The target was a UspA domain-containing protein from Nematostella vectensis, with this sequence: MSKTESILFPVDGSDHSSRAFDYYLDKVKRADDQVLLAHIVEPTGIPTPTLAHGVTRSRAEWDTIMRRMEETAREITADYEKICEAENIPFQSIWGAGNAGEGICELAKNEGADFILIGNRGLGSIKRTLLGSVTDYVVQHSHVAVLIVPPK

The starting design was a 70-residue minibinder: EVKVIITEGGVLLELPRRFGGGERYLKLFFNVDLSDADPEEIREFAEEFAELMEEIFEEMRRRRRRRRRR

Folding the sequences together gives this model.
Amino acid sequence: MSKTESILFPVDGSDHSSRAFDYYLDKVKRADDQVLLAHIVEPTGIPTPTLAHGVTRSRAEWDTIMRRMEETAREITADYEKICEAENIPFQSIWGAGNAGEGICELAKNEGADFILIGNRGLGSIKRTLLGSVTDYVVQHSHVAVLIVPPK
Amino acid sequence: EVKVIITEGGVLLELPRRFGGGERYLKLFFNVDLSDADPEEIREFAEEFAELMEEIFEEMRRRRRRRRRR
């Protein structure tokens, strides 16, 4: 009868993320929504693992990535988990490591999100932000709807 | 038990509820380049990776308990 919608919400601890979630709560949220809180750490200096001749070699690299994820993603997602709890919104947290834009699009697809909620500084801003923006990548490559909340 | 899902661009893990606080699972996503791997290599990776991640996460849990007392 009622349909639960799933919203993929990538978070990064910034004001842009908190503004996006505030906008969602005020203007978009439906009673049966659930939220997928995602944070993807880009592991600078640690190569993307490949399966060449078997397994990736790096127990130490995986341990480093996991520690970075716990140190960063736990606190960032916890802030939004508390908000979801206070608002009685079902949620699930996803921590990731890799390319943020690719990861967000893939998570939305594999988790069956109905849309992606993203905060951004502004889509019409300087050209340089378009070249490096996770938001630009997500808009160009997502198979699901993308709601972009610019700065007020 | 850790559940492993292979995706086009990597691996998604569902960790046991003990890592996610009660009724909620914690999921982990990792980019892994699987483009040159055959199905048997992918299966072996998934099994070994699940075991490795569970060991690392259990170790992290033990460290958090010790830090609580410091």

The site had two main parts. The binder's third strand paired with the target's strand at S93 to A97, while the binder's helix lay against a target helix bearing W62, M66 and M69, flanked by charged residues. Target L51, in a loop, and E106, on another helix, provided further contacts. Every structure here was computed, and every verdict on binding came from a prediction about the interface, with nothing measured.

The first design changed L to S at position 26 and R to E at position 63, with no predicted effect on binding. Serine gave up leucine's packing on target S93 and W95, while glutamate turned a like-charge encounter with target R67 into a salt bridge. Loss and gain may have cancelled, and the starting design remained the parent sequence.

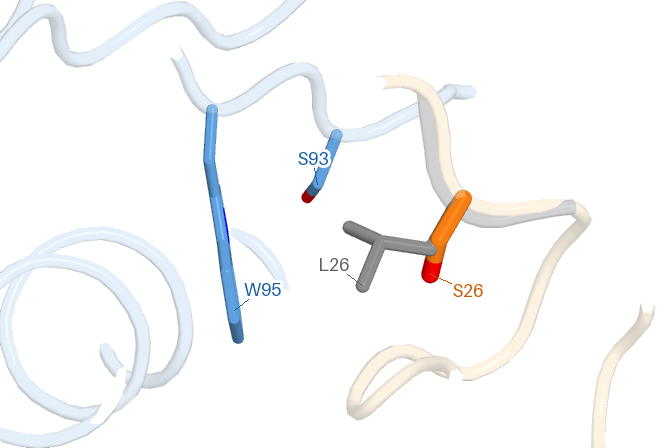
L to S at position 26 beside target S93 and W95, with the old side chain gray, the new one orange and target residues blue. The close-ups each come from a single predicted structure, whose polar contacts are dashed; the text counts only contacts that most of the models share.

Changing Y to E at position 25, again with R to E at 63, was expected to leave the binder just as able to bind. E25 hydrogen-bonded to target Q92 in place of tyrosine's backbone bond, and the R67 salt bridge returned, but binder D33 lost its hold on the target's loop. Neither mutation was kept.

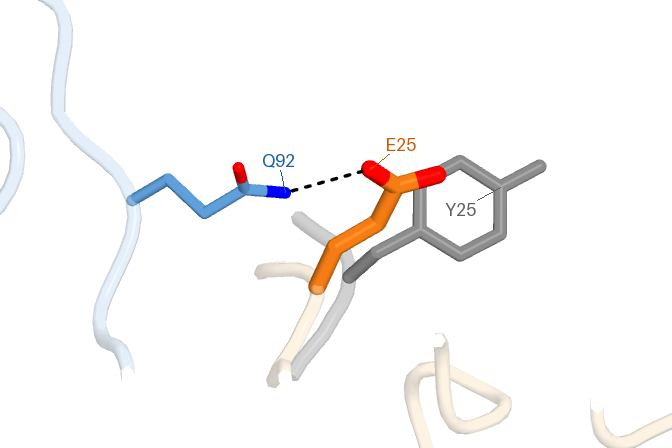
Y to E at position 25, with target Q92.

Relative to the parent sequence, D to Y at position 33 with I to K at 56 made a far poorer predicted binder. No reliable pose emerged. D33 had made backbone bonds to target P49 and L51, and I56 had packed against target R59, W62, D63 and M66. Burying a charge there was plausibly costly, though the tyrosine could also have been responsible.

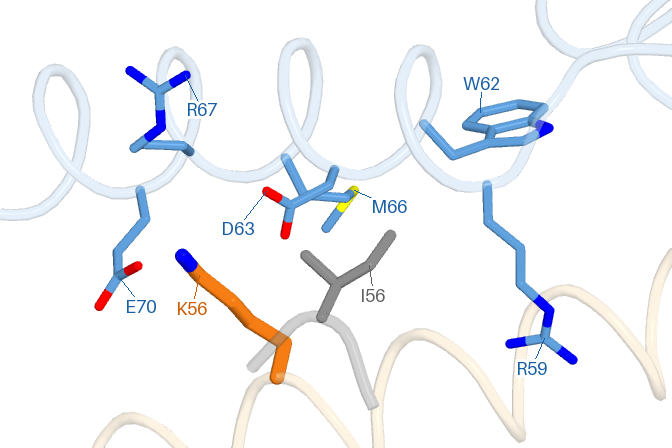
I to K at position 56, with target R59, W62, D63 and M66.

Y to W at position 25 with F to H at 30 greatly weakened predicted binding, and the binder could not be placed with confidence. Y25 had bonded to target Q92 through its backbone, whereas F30 had nestled among target W62, M66, M69 and A97. A more polar ring probably suited that greasy patch poorly.

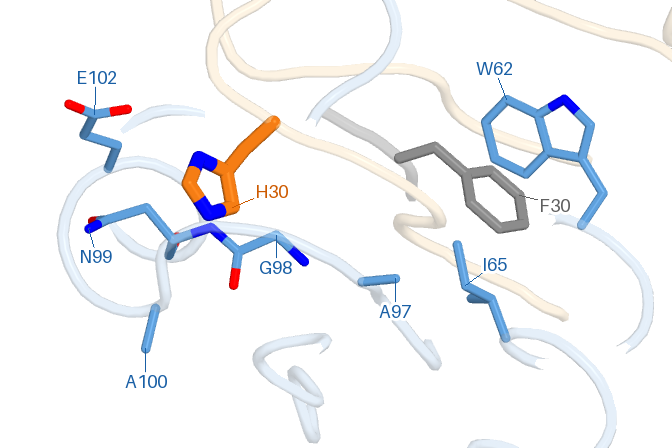
F to H at position 30, laid onto the earlier pose, with target W62, I65 and A97.

The design with L to F at position 26, E to D at 41 and R to S at 63 was predicted to be less able to bind. F26 kept target W95 but lost S93, D41 stayed marginal, and S63 only grazed target R67. Binder T7 and E8 also lost contacts with target E106, so no single cause stood out, and the design was dropped.

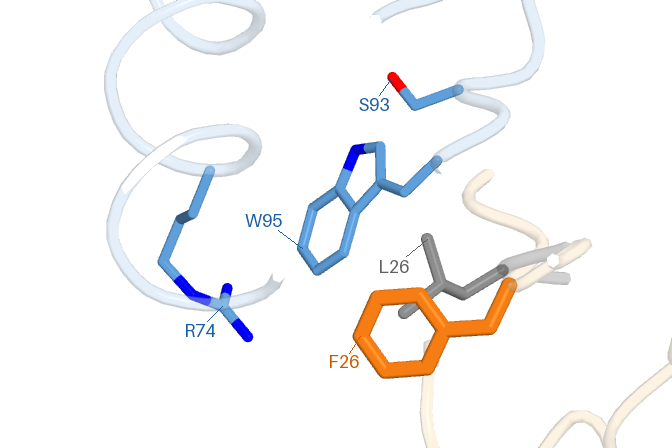
L to F at position 26, with target S93 and W95.

Against the parent sequence, M to I at position 53 with F to W at 57 made a better predicted binder. Within the binder's helix, I53 kept target M66 but let go of W62, while the larger W57 reached target W95 as well as M66. Bridging the target's helix and strand may explain the gain, though neither mutation was tested alone. This became the parent sequence.

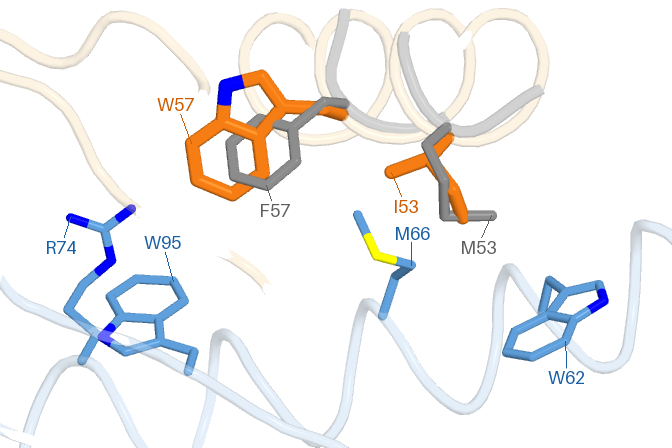
F to W at position 57 and M to I at 53, with target W62, M66 and W95.

G to K at position 9 with K to L at 27 weakened computed binding. G9's backbone bond to target E106 disappeared. K27 had paired with target S93 and W95 and formed a salt bridge with E111, but in a shifted pose L27 lay against target W62 and M66 instead. The lysine may have helped hold the strands in register, and the parent sequence stood.

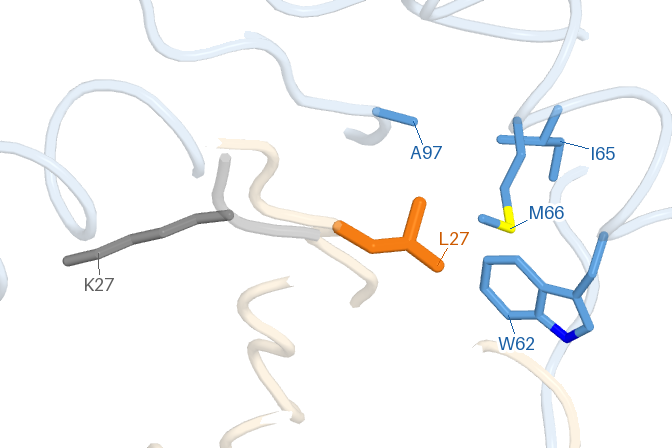
K to L at position 27, the old binder laid onto the new pose, with target W62 and M66.

The design carrying L to F at position 12 and R to I at 17 was expected to bind about as well. F12 settled onto target L107 and N110, which leucine had only brushed, while some contacts with target E106 slipped. I17 gave up both a salt bridge to target E81 and a like-charge approach to R74. This apparently even trade was not kept.

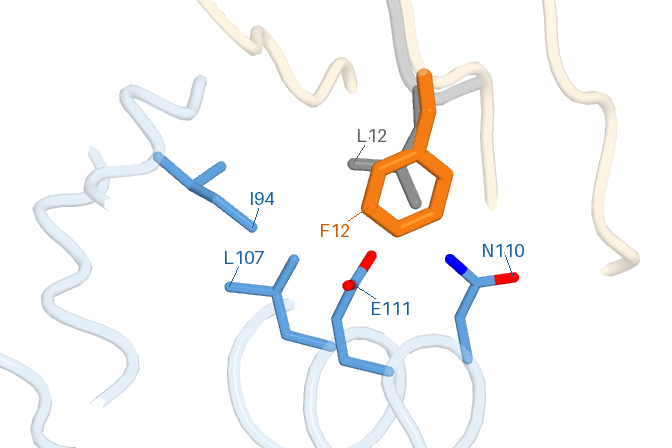
L to F at position 12, with target L107 and N110.

Compared with the parent sequence, G to Y at position 20 with L to Y at 28 made a poorer predicted binder. Y20 gained packing on target W95, and Y28 hydrogen-bonded to target E70. However, both position 28 and binder W57 lost W95, suggesting that the new rings displaced a better arrangement. Both mutations were discarded.

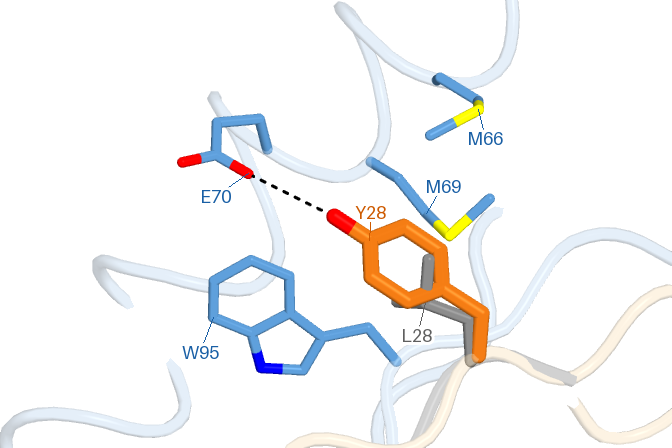
L to Y at position 28, with target M66, M69, E70 and W95.

F to E at position 29 with A to I at 37 sharply weakened predicted binding, leaving no trustworthy pose. F29 had sat in the paired strand, packed against target E106 and L107, so glutamate probably replaced a hydrophobic anchor with repulsion. Isoleucine may also have crowded target L51, where A37 had rested.

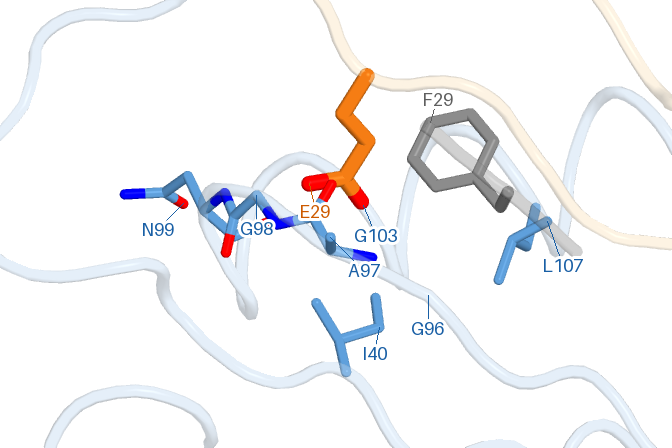
F to E at position 29, laid onto the earlier pose, with target A97, G103 and L107.

The design with N to Q at position 31 and V to I at 32 was predicted to be better able to bind. The longer Q31 kept its bonds to the target backbone at A97 and N99, and added packing on T48 and a hydrogen bond to E102. I32 packed against target P49 and W62, where valine had only skimmed the loop. Modest extra reach seemed to suit this spot, and the pair entered the parent sequence.

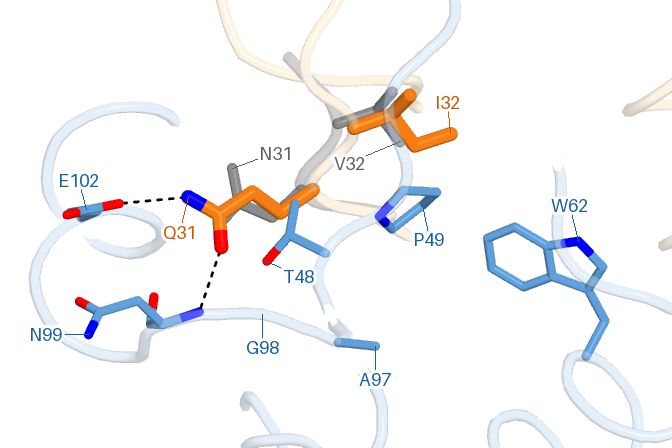
N to Q at position 31 and V to I at 32, with target T48, P49, W62 and E102.

Relative to that parent sequence, F to Q at position 30 with F to W at 45 made a much poorer predicted binder. W45 added target V55 to its contact with L51, but Q30 lost target M66 and M69, keeping only W62. As with histidine, polarity at position 30 was the likely problem, though neither replacement was tested alone.

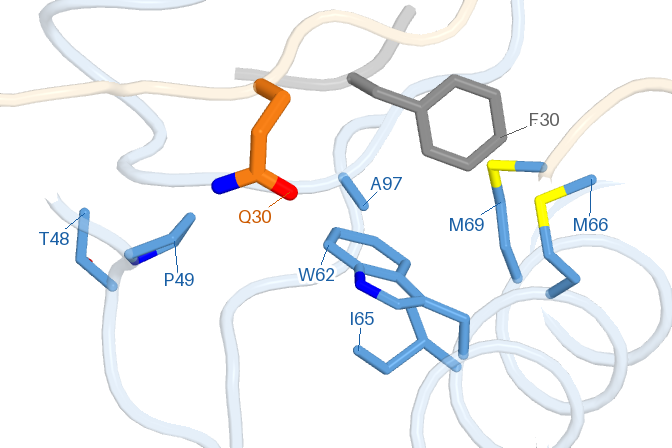
F to Q at position 30, with target W62, M66 and M69.

Together, R to I at position 17, F to R at 19 and R to E at 63 improved predicted binding. Positions 17 and 19 went from faint contacts to no lasting ones. E63 formed its salt bridge with target R67, and binder E41 gained hydrogen bonds to the target backbone at H53 and G54. The charge match was plausibly helpful, but it had brought no net gain in earlier combinations. All three mutations joined the parent sequence.

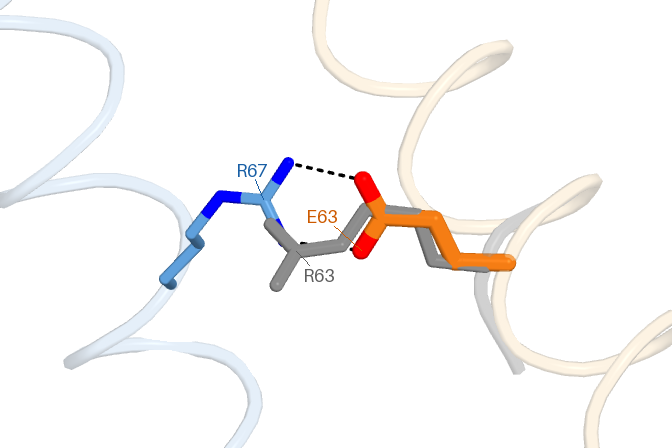
R to E at position 63, with target R67.

The design with T to I at position 7 and L to S at 26 was expected to be less able to bind. Lacking threonine's hydroxyl, I7 lost the hydrogen bond to target E106, and the backbone bonds from binder E8 and G9 went too. S26 again abandoned the packing on target S93 and W95. Either loss could have mattered, and neither mutation was kept.

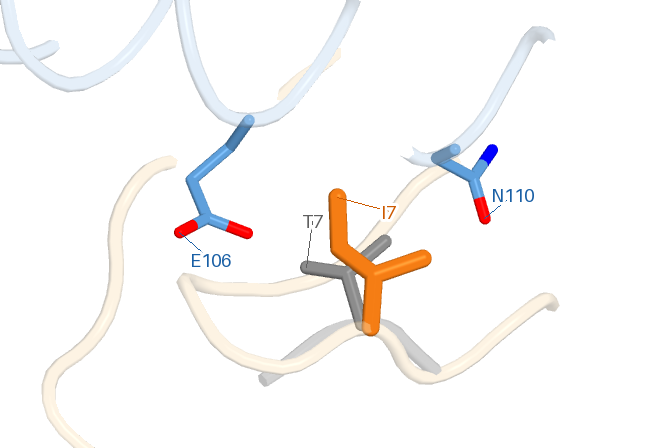
T to I at position 7, with target E106 and N110.

Against the parent sequence, L to S at position 26 with R to Q at 61 made a poorer predicted binder. Position 61 went from no steady contact to grazing target E70 and R74, while S26 lost the target's strand and binder E41 lost its bonds to the loop. Leucine's packing thus seemed useful, although the first design had absorbed its loss. The parent sequence stayed.

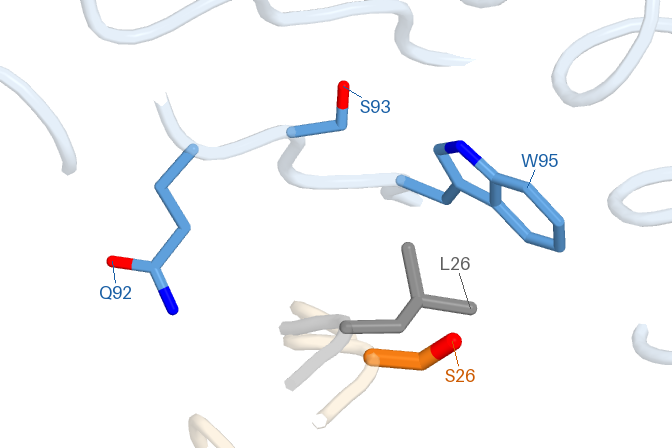
L to S at position 26, with target Q92, S93 and W95.

G to H at position 9, G to K at 10 and L to K at 12 greatly weakened computed binding. K12, replacing a marginal contact, formed a salt bridge with target E106, but positions 7, 9 and 10 all lost touch with that residue. The glycines may have allowed a tight turn that larger residues disrupted. This design was set aside.

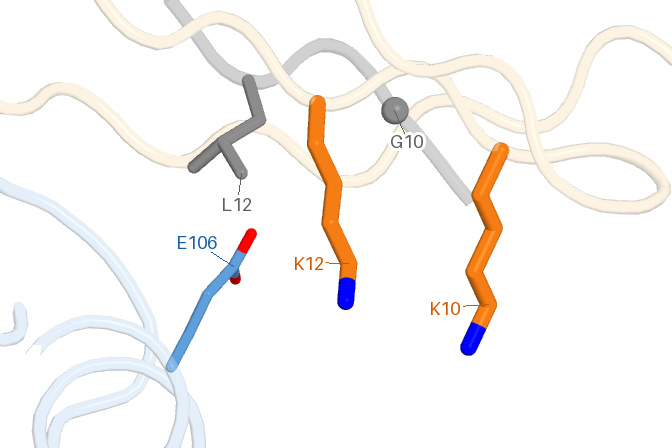
L to K at position 12 and G to K at 10, the old binder laid onto the new pose, with target E106.

The best design overall carried the mutations kept at positions 17, 19, 31, 32, 53, 57 and 63, and was predicted to bind far better than the start, with a confidently modelled interface: EVKVIITEGGVLLELPIRRGGGERYLKLFFQIDLSDADPEEIREFAEEFAELIEEIWEEMRRERRRRRRR

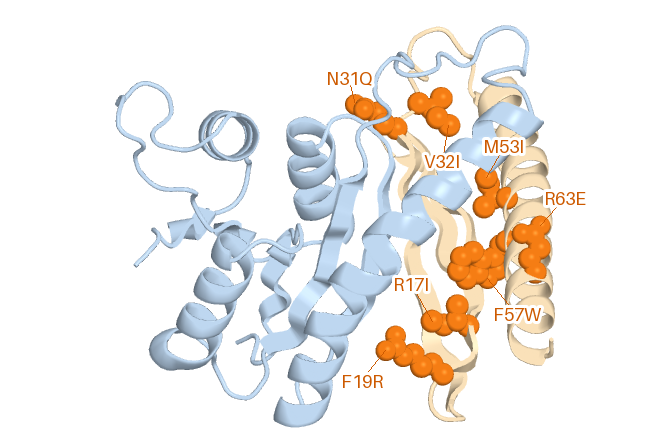
The final complex, with the target pale blue, the binder pale orange and the changed side chains as orange spheres.

For this target, the predictions favored a paired strand backed by hydrophobic packing, though mutations always came in groups and individual roles were inferred. On the binder's strand, that meant leucines at 26 and 28 against target W95, lysine at 27 near E111, and phenylalanines at 29 and 30. Glutamine at 31 and isoleucine at 32 extended the contact toward target E102 and P49. On the binder's helix, isoleucines at 53 and 56 and tryptophan at 57 covered target M66, with glutamate at 63 facing R67. The predictions also favored keeping binder T7 and the glycine turn beside target E106. They disfavored polar or charged side chains at 29, 30 and 56, and new contacts gained at the expense of those already holding target W95 and E106.